# How a Nanobody Meets a SPOR Domain-Containing Protein

The target is a SPOR domain-containing protein from Cellvibrionaceae, and the binder is a nanobody. Residues are numbered sequentially along each chain.

Target sequence: MQATIVYGFDSAQVASRFLNRVRASDFRGVKASFRQGGTQVRIVYPLAELDGYDSTCADLDELASALDGIEISHQ

Starting nanobody sequence: QVQLQESGGGLVQAGGSLRLSCAASGSVTSINPMGWYRQAPGKQREFVAISRGTRTLYAGSVKGRFTISRDNAKNTVYLQMNSLEPEDTAVYYCNVILRSRTYWGQGTQVTVSA

The predicted pose of the binder on its target:
Amino acid sequence: MQATIVYGFDSAQVASRFLNRVRASDFRGVKASFRQGGTQVRIVYPLAELDGYDSTCADLDELASALDGIEISHQ
Amino acid sequence: QVQLQESGGGLVQAGGSLRLSCAASGSVTSINPMGWYRQAPGKQREFVAISRGTRTLYAGSVKGRFTISRDNAKNTVYLQMNSLEPEDTAVYYCNVILRSRTYWGQGTQVTVSA
Repeated sequence: MQATIVYGFDSAQVASRFLNRVRASDFRGVKASFRQGGTQVRIVYPLAELDGYDSTCADLDELASALDGIEISHQ
Repeated sequence: QVQLQESGGGLVQAGGSLRLSCAASGSVTSINPMGWYRQAPGKQREFVAISRGTRTLYAGSVKGRFTISRDNAKNTVYLQMNSLEPEDTAVYYCNVILRSRTYWGQGTQVTVSA
């Protein structure tokens, strides 16, 4: 099963920095792409934990928060 | 679970203003992002604005015209829309993100006439 998060950032430069950090991290099966003129980053990732804590989402949120990003959607 | 109730939509002339409200029920707090999307006929739903804590983000097309604000005591988010243009015509949806899931309101119609 896959989940999708979109993160928004103040600028394309910051969004690019976030994407670079995601790609440098040890996330398995994560696909990332830019949206909306490069200020948003869409992350598609496998959701393995059905009954509990989504550790991938938590780790991504921590990376995004360090760059003042906000989760703008999650599916 | 979470319920969202939107209000404030309507018909307005270009250059006018509207204020949308969205009240959230349940266990929503200021750390849960709350925001607005819109969908014009035949188009995909698009991001407008979002608030989390003291931080806000806007779509480029609405910066300087729209202001999001939040009353955490009421779990209510507002969208002040100024200098409205016909291109702002859409159904506006409130959302909240809680526990890795997005919850949506029913939508409120905003129509901007030339």

The structures described here are computed models, and each verdict on binding is likewise a calculation from those models, not a laboratory measurement.

## CDR3 beside His74 and the CDR2 arginines

The first variant carries Arg101→Phe, in CDR3. In the starting design, which serves as the first baseline, binder Arg101 makes only light contact with target His74. As for Arg101→Phe, the binder is predicted to end up binding about as well as before, so the baseline stays. Phe101 also just grazes His74, while the backbone-to-backbone hydrogen bond between binder Thr102 and His74 disappears from the model. The similar, slight contact at position 101 fits the flat result, though it doesn't show why losing the neighboring hydrogen bond costs nothing.

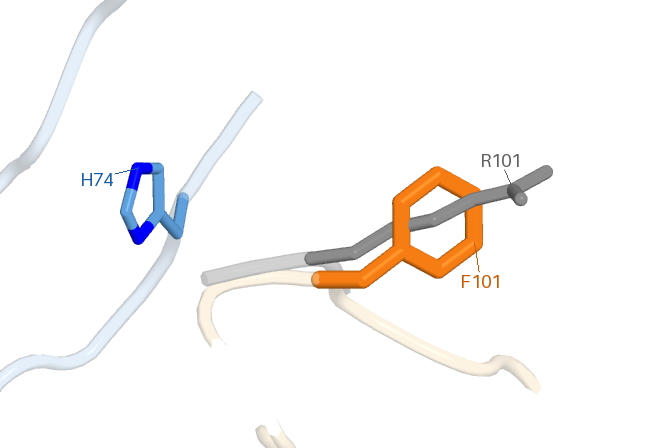
Close-up of Arg101→Phe beside target His74, with the old side chain in gray, the new one in orange and the target residue in blue. These views use one predicted model apiece and draw its polar contacts as dashes; the text goes by what most predictions agree on, which may be fewer bonds.

The next variant joins two CDR2 replacements, Arg52→Lys + Arg55→Val. In the baseline, Arg52 rests against target Ile70, and Arg55 lies against Asp68 and forms a salt bridge with it. Set beside the baseline, the pair is predicted to bring no change, and it isn't carried forward. Lys52 keeps the contact with Ile70. Val55 gives up the salt bridge but touches both Asp68 and Ile70, and the Thr102 backbone hydrogen bond to His74 is again missing. A plausible reading is that valine's nonpolar contact with Ile70 offsets the lost charge pairing, but the two replacements aren't separated here.

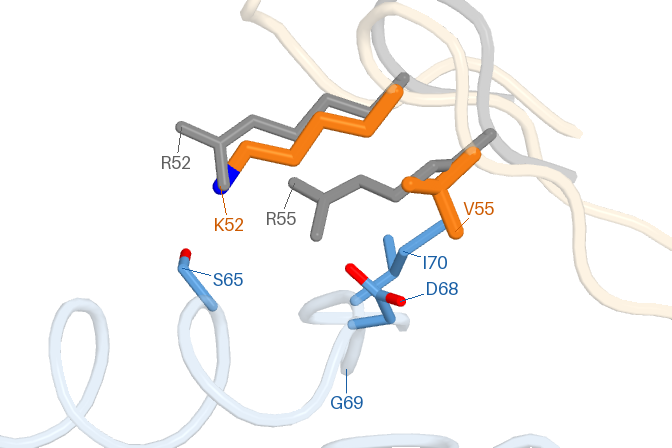
Close-up of Arg52→Lys + Arg55→Val with target residues Ser65, Asp68, Gly69 and Ile70.

## Leu57 and the Gly8 to Asp10 segment

Leu57→Gly removes a whole side chain from CDR2. Binder Leu57 touches four target residues in the baseline: Gly8, Phe9, Asp10 and Ile70. The replacement is worth a look, because it is predicted to impair binding to the target severely. The baseline stays. The model no longer settles on a reliable placement, so no new contacts can be read from it. The likely reason is the loss of leucine's nonpolar bulk, since glycine has no side chain with which to cover Phe9 and Ile70.

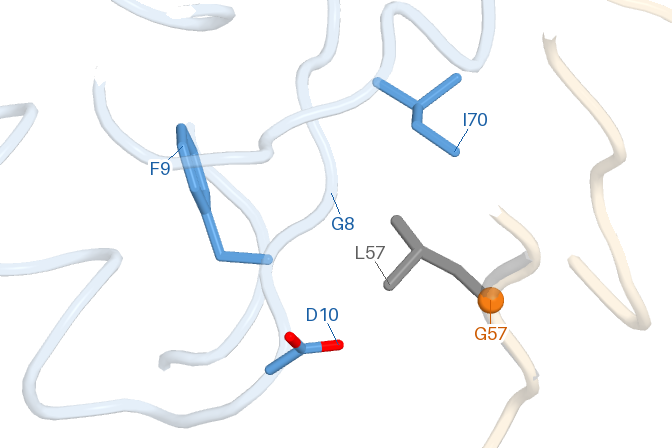
Close-up of Leu57→Gly, the variant laid onto the earlier design's pose, with target residues Gly8, Phe9, Asp10 and Ile70.

## CDR3 along Ile72 and His74

Here two CDR3 positions change at once, Asn95→Asp + Thr102→Ser. The Asn95 side chain hydrogen-bonds to the backbone of target Ile72. Thr102 holds His74 twice, through a backbone-to-backbone hydrogen bond and through its side chain to the His74 backbone. The interaction between the target and this variant is predicted to be essentially unaffected, and the baseline stays. Ser102 preserves both hydrogen bonds, as might be expected of another small hydroxyl residue. Asp95 loses its hydrogen bond and only brushes Ile72. That bond may therefore matter little, although a paired test can't settle the point.

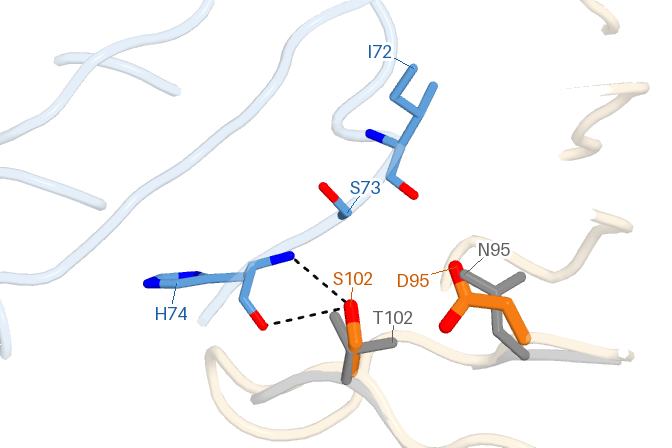
Close-up of Asn95→Asp + Thr102→Ser with target residues Ile72, Ser73 and His74.

## The target strand from Ile70 to His74

Ile50→Glu puts an acid in the middle of CDR2. Binder Ile50 lies against target Ile70 and Ile72, a nonpolar pair. The predicted binding outcome, with the baseline as the point of comparison, is a heavy loss, and the replacement is dropped. The model gives no dependable placement for the variant, so its contacts remain unknown. The probable cause is polarity: a charged side chain is poorly suited to a site lined by two isoleucines.

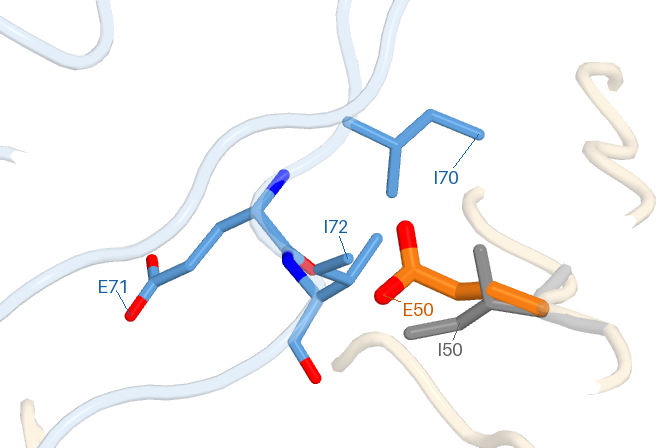
Close-up of Ile50→Glu, the variant laid onto the earlier design's pose, with target residues Ile70, Glu71 and Ile72.

The following variant combines Ile50→Leu + Ser100→Arg. Ile50 has the two isoleucine contacts just described. Ser100, in CDR3, touches target His74 and hydrogen-bonds to it through its own backbone. As for this pair, the binder is predicted to end up binding far worse, and the baseline is kept. Neither new side chain can be placed with confidence. Because both positions change together, the loss can't be assigned to the leucine, the arginine or their combination.

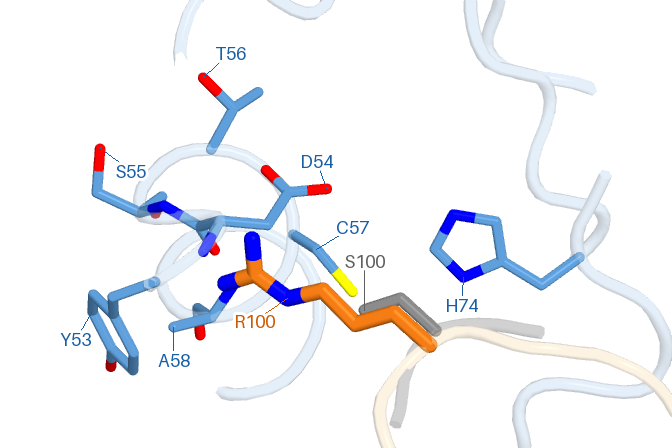
Close-up of Ser100→Arg from the paired variant, laid onto the earlier design's pose, with target residues Tyr53, Asp54, Ser55, Thr56, Cys57, Ala58 and His74.

Ile97→Tyr tests another isoleucine, this one in CDR3. Binder Ile97 rests against target Glu71, Ile72 and Ser73. Set beside the baseline, the variant is predicted to be a large step backward, so Ile97 stays. No trustworthy arrangement emerges for Tyr97. Size is a reasonable suspect, since tyrosine is much bulkier than isoleucine and also brings a polar hydroxyl.

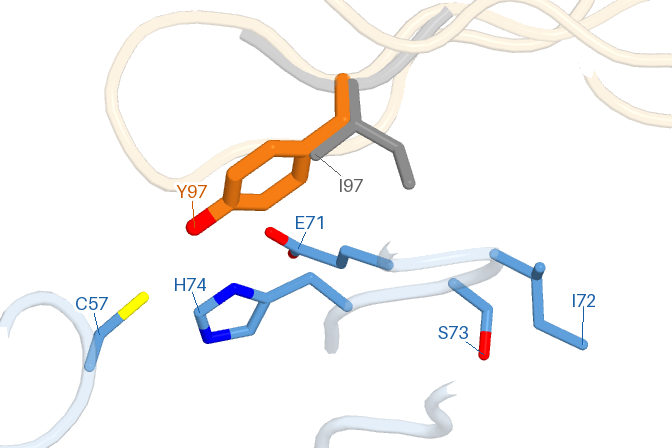
Close-up of Ile97→Tyr, the variant laid onto the earlier design's pose, with target residues Cys57, Glu71, Ile72, Ser73 and His74.

Arg101→Gln returns to the CDR3 residue that lightly touches target His74, now replacing its charge with a neutral polar group. The replacement is worth a look, because it is predicted not to move binding to the target. The baseline is unchanged. Gln101 makes the same faint contact with His74. Nothing in the modelled contacts suggests that the arginine's positive charge is doing essential work here.

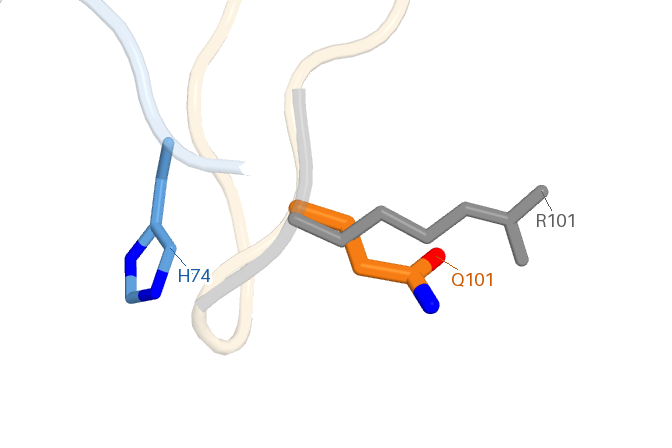
Close-up of Arg101→Gln beside target His74.

Ile50→Leu now appears alone, without the change at position 100. The residue being replaced still bridges target Ile70 and Ile72. The interaction between the target and this variant is predicted to suffer badly, and the baseline remains in place. Again the model doesn't commit to a placement. Leucine is as nonpolar as isoleucine and has the same number of atoms, so greasiness alone doesn't appear to satisfy this site; the different branching of the side chain may matter. The result also shows that Ile50→Leu is enough by itself to produce a large predicted loss, which leaves the effect of Ser100→Arg in the earlier pair unknown.

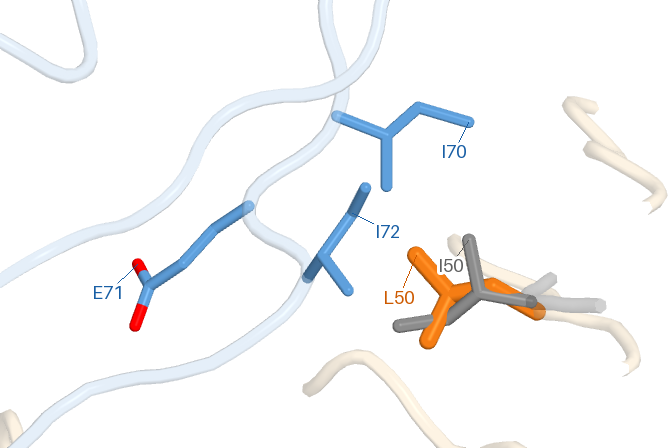
Close-up of Ile50→Leu with target residues Ile70, Glu71 and Ile72.

## CDR2 and CDR3 changed together

Arg55→Glu + Ser100→Thr alters one residue in each loop. Arg55 pairs its positive charge with target Asp68, while Ser100 touches His74 and hydrogen-bonds to it through its backbone. The predicted binding outcome, measured against the baseline, is a severe loss, and neither replacement is retained. Contacts for Glu55 and Thr100 can't be read reliably. Placing a negative charge near Asp68 would be expected to cause repulsion, a problem the neutral Val55 doesn't pose. Even so, the threonine's share is untested.

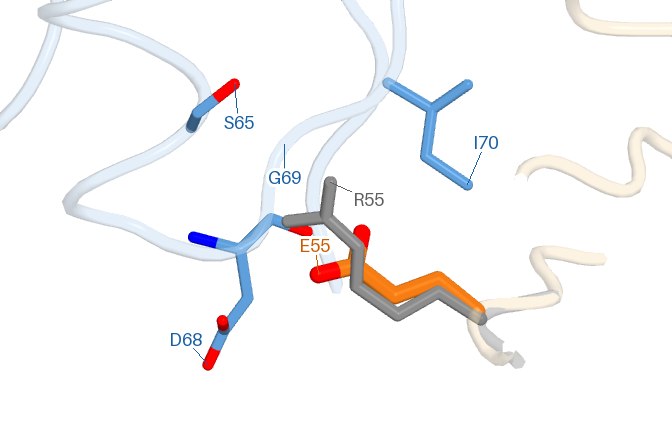
Close-up of Arg55→Glu from the paired variant, laid onto the earlier design's pose, with target residues Ser65, Asp68, Gly69 and Ile70.

Leu57→Thr + Thr102→Tyr also spans both loops. Leu57 covers target Gly8, Phe9, Asp10 and Ile70, and Thr102 supplies its two hydrogen bonds to His74. As for this pair, the binder is predicted to end up binding far worse than the baseline, which therefore stays. No confident contacts are available for either new residue. Threonine is smaller and more polar than leucine, which may weaken the nonpolar contact at position 57, but the bulky tyrosine could contribute as well.

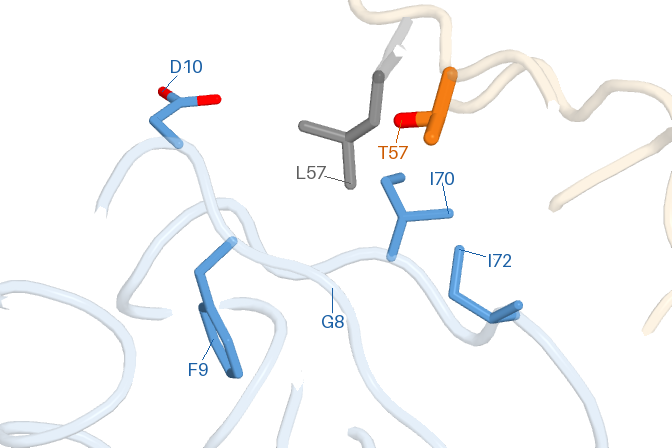
Close-up of Leu57→Thr from the paired variant with target residues Gly8, Phe9, Asp10, Ile70 and Ile72.

## CDR3 and CDR1 around the binding site

Asn95→Leu replaces a polar CDR3 side chain with a nonpolar one. In the baseline, Asn95 hydrogen-bonds through its side chain to the backbone of target Ile72. Set beside that baseline, the variant is predicted to be an improvement, and it becomes the new baseline. Leu95 only skims Ile72, and the old hydrogen bond is gone. Elsewhere, the Arg55 side chain gains a hydrogen bond to the backbone of target Ser65. A nonpolar residue may simply suit the neighborhood of Ile72 better, but the slight contact doesn't fully account for the gain.

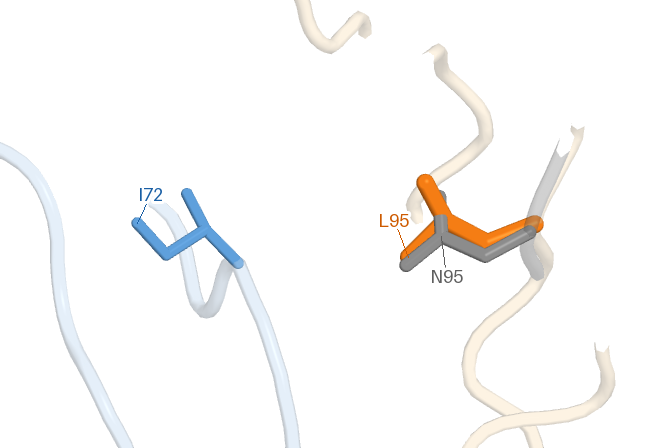
Close-up of Asn95→Leu beside target Ile72.

With Leu95 in place, Thr102→Ile exchanges a hydroxyl-bearing residue for an aliphatic one. Thr102 has both a backbone-to-backbone hydrogen bond with target His74 and a side-chain hydrogen bond to the His74 backbone. The replacement is worth a look, because it is predicted to leave binding to the target about where it was. The baseline keeps Thr102. Ile102 loses both hydrogen bonds and makes only light contact with Ile72, Ser73 and His74. Its nonpolar surface might compensate for the lost bonds, though such weak contacts are thin evidence.

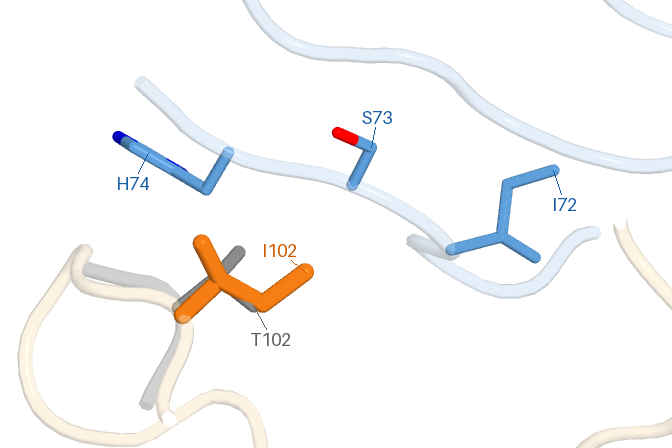
Close-up of Thr102→Ile with target residues Ile72, Ser73 and His74.

Ile31→Asp + Ser100→Tyr changes CDR1 and CDR3 together. Ile31 has no steady contact with the target, and Ser100 in the current baseline touches only His74. The interaction between the target and this variant is predicted to benefit, and both replacements enter the baseline. Asp31 still makes no steady target contact. Tyr100 reaches Tyr53, Asp54, Cys57 and His74; its side chain hydrogen-bonds to the backbone of Asp54, and its own backbone hydrogen-bonds to His74. The larger aromatic side chain offers a likely reason for the gain, but Asp31 may contribute in ways the contacts don't show.

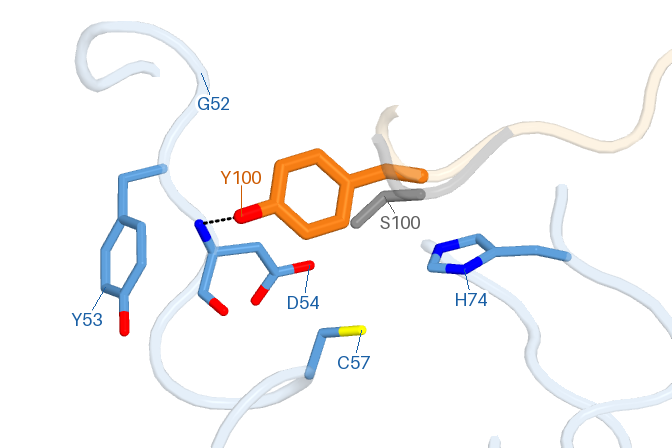
Close-up of Ser100→Tyr from the paired variant with target residues Gly52, Tyr53, Asp54, Cys57 and His74.

Leu98→Ala trims a CDR3 side chain that has no steady contact with the target. The predicted binding outcome, compared with the updated baseline, is a gain, and Ala98 is carried forward. The new residue doesn't make steady contact either. The interface contacts therefore don't explain the improvement; an indirect effect within the nanobody is possible, but nothing here demonstrates one.

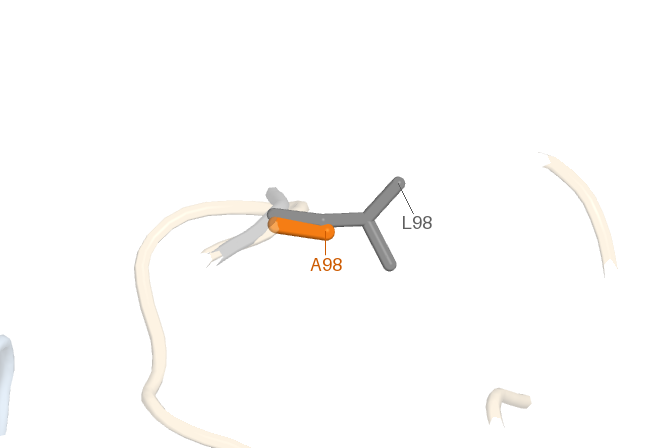
Close-up of Leu98→Ala, where no target residue is close enough to be drawn.

## Ile50, Arg101 and Leu57 in the updated baseline

Ile50→Leu is tried again, now alongside Leu95, Asp31, Tyr100 and Ala98. Ile50 still rests against target Ile70 and Ile72. As for this replacement, the binder is again predicted to end up binding far worse, and the baseline keeps isoleucine. This time the contacts can be read: Leu50 touches Ile72 but not Ile70, and the neighboring binder residue Leu57 also loses its contact with Ile70. The inference is that leucine's different shape fills this nonpolar site less well.

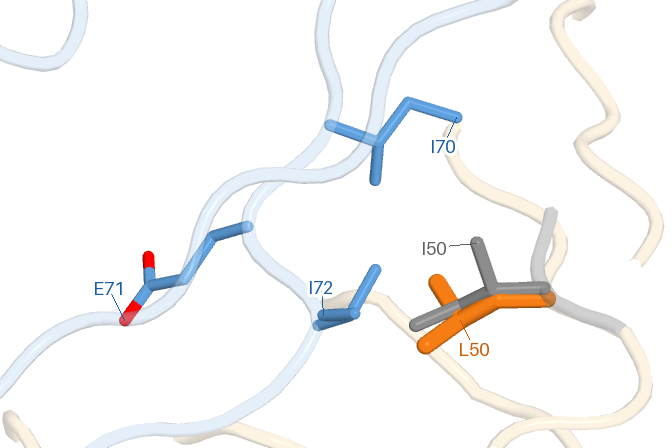
Close-up of Ile50→Leu in the updated baseline with target residues Ile70, Glu71 and Ile72.

Arg101→Leu puts an aliphatic side chain at the CDR3 position that grazes target His74. Set beside the baseline, it is predicted to be a step backward, and Arg101 stays. Leu101 makes the same slight contact with His74, so the contacts don't explain the loss. Nor does losing the positive charge offer a ready answer, because Phe101 and Gln101 were both predicted to be neutral, albeit in the starting design.

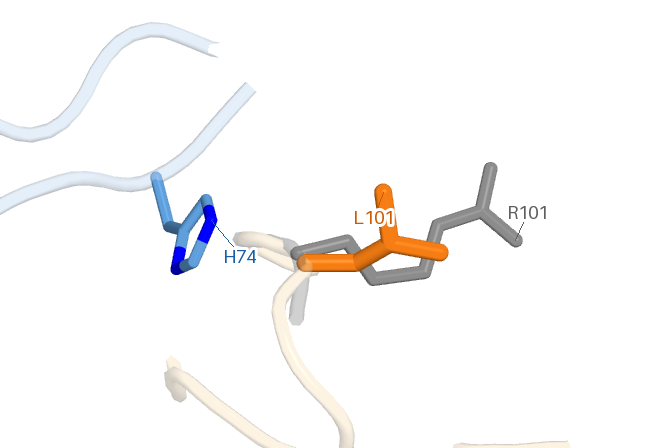
Close-up of Arg101→Leu beside target His74.

Leu57→Ile makes a conservative exchange in CDR2. Leu57 covers target Gly8, Phe9, Asp10 and Ile70. The replacement is worth a look, because it is predicted to make no real difference to binding. The baseline retains leucine. Ile57 keeps Gly8, Phe9 and Ile70, losing contact with Asp10 but touching Gly69. Similar nonpolar bulk probably lets either residue serve here.

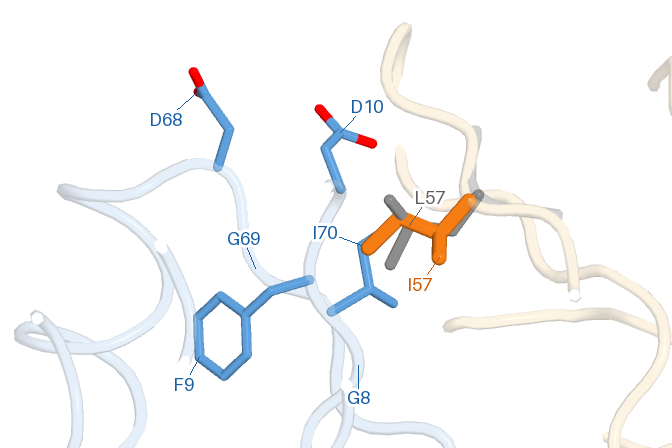
Close-up of Leu57→Ile with target residues Gly8, Phe9, Asp10, Asp68, Gly69 and Ile70.

## The final design

The overall best design combines Ile31→Asp, Asn95→Leu, Leu98→Ala and Ser100→Tyr. It is predicted to bind far better than the starting nanobody, and its modelled interface is confident.

Final nanobody sequence: QVQLQESGGGLVQAGGSLRLSCAASGSVTSDNPMGWYRQAPGKQREFVAISRGTRTLYAGSVKGRFTISRDNAKNTVYLQMNSLEPEDTAVYYCLVIARYRTYWGQGTQVTVSA

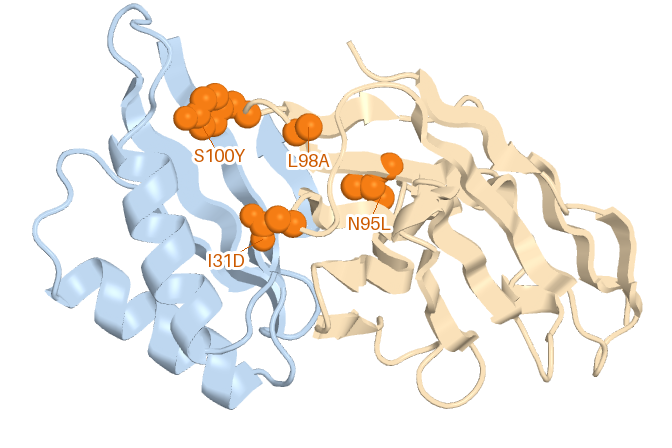
The whole final complex, with the target in pale blue, the binder in pale orange and the side chains that differ from the start shown as orange spheres.

## What this target wants from a binder

The predictions favor a nonpolar core against target Ile70 and Ile72. Position 50 is the most exacting: isoleucine is preferred, while glutamate and even leucine bring large predicted losses. Position 57 needs aliphatic bulk to cover Gly8, Phe9 and Ile70. Leucine and isoleucine both serve, glycine doesn't, and threonine is doubtful because it was tried only in a failing pair. Ile97 is best kept, since tyrosine there is strongly disfavored. Pro33 and Phe47 also touch this isoleucine surface, but neither was varied.

Around His74, the predictions favor tyrosine at position 100, where it also reaches Asp54 and Cys57; its benefit was seen only together with Asp31. Position 102 is more tolerant: isoleucine is neutral, and serine is neutral alongside Asp95, while tyrosine remains unresolved. Leucine at 95 is favored even without the original hydrogen bond, and alanine at 98 helps for reasons the contacts don't reveal. At 101, arginine is the safe choice, with leucine predicted to be worse.

The target's acidic residues suit positive charge in CDR2. In the final model, Arg52 forms a salt bridge with Asp61, and Arg55 forms one with Asp10. These charges aren't strictly required, since Lys52 with Val55 was neutral in the starting design, but an acid at 55 looks risky. Above all, the predictions advise against placing charge in the isoleucine-lined core, removing bulk at 57, or assuming that similar greasy side chains are interchangeable.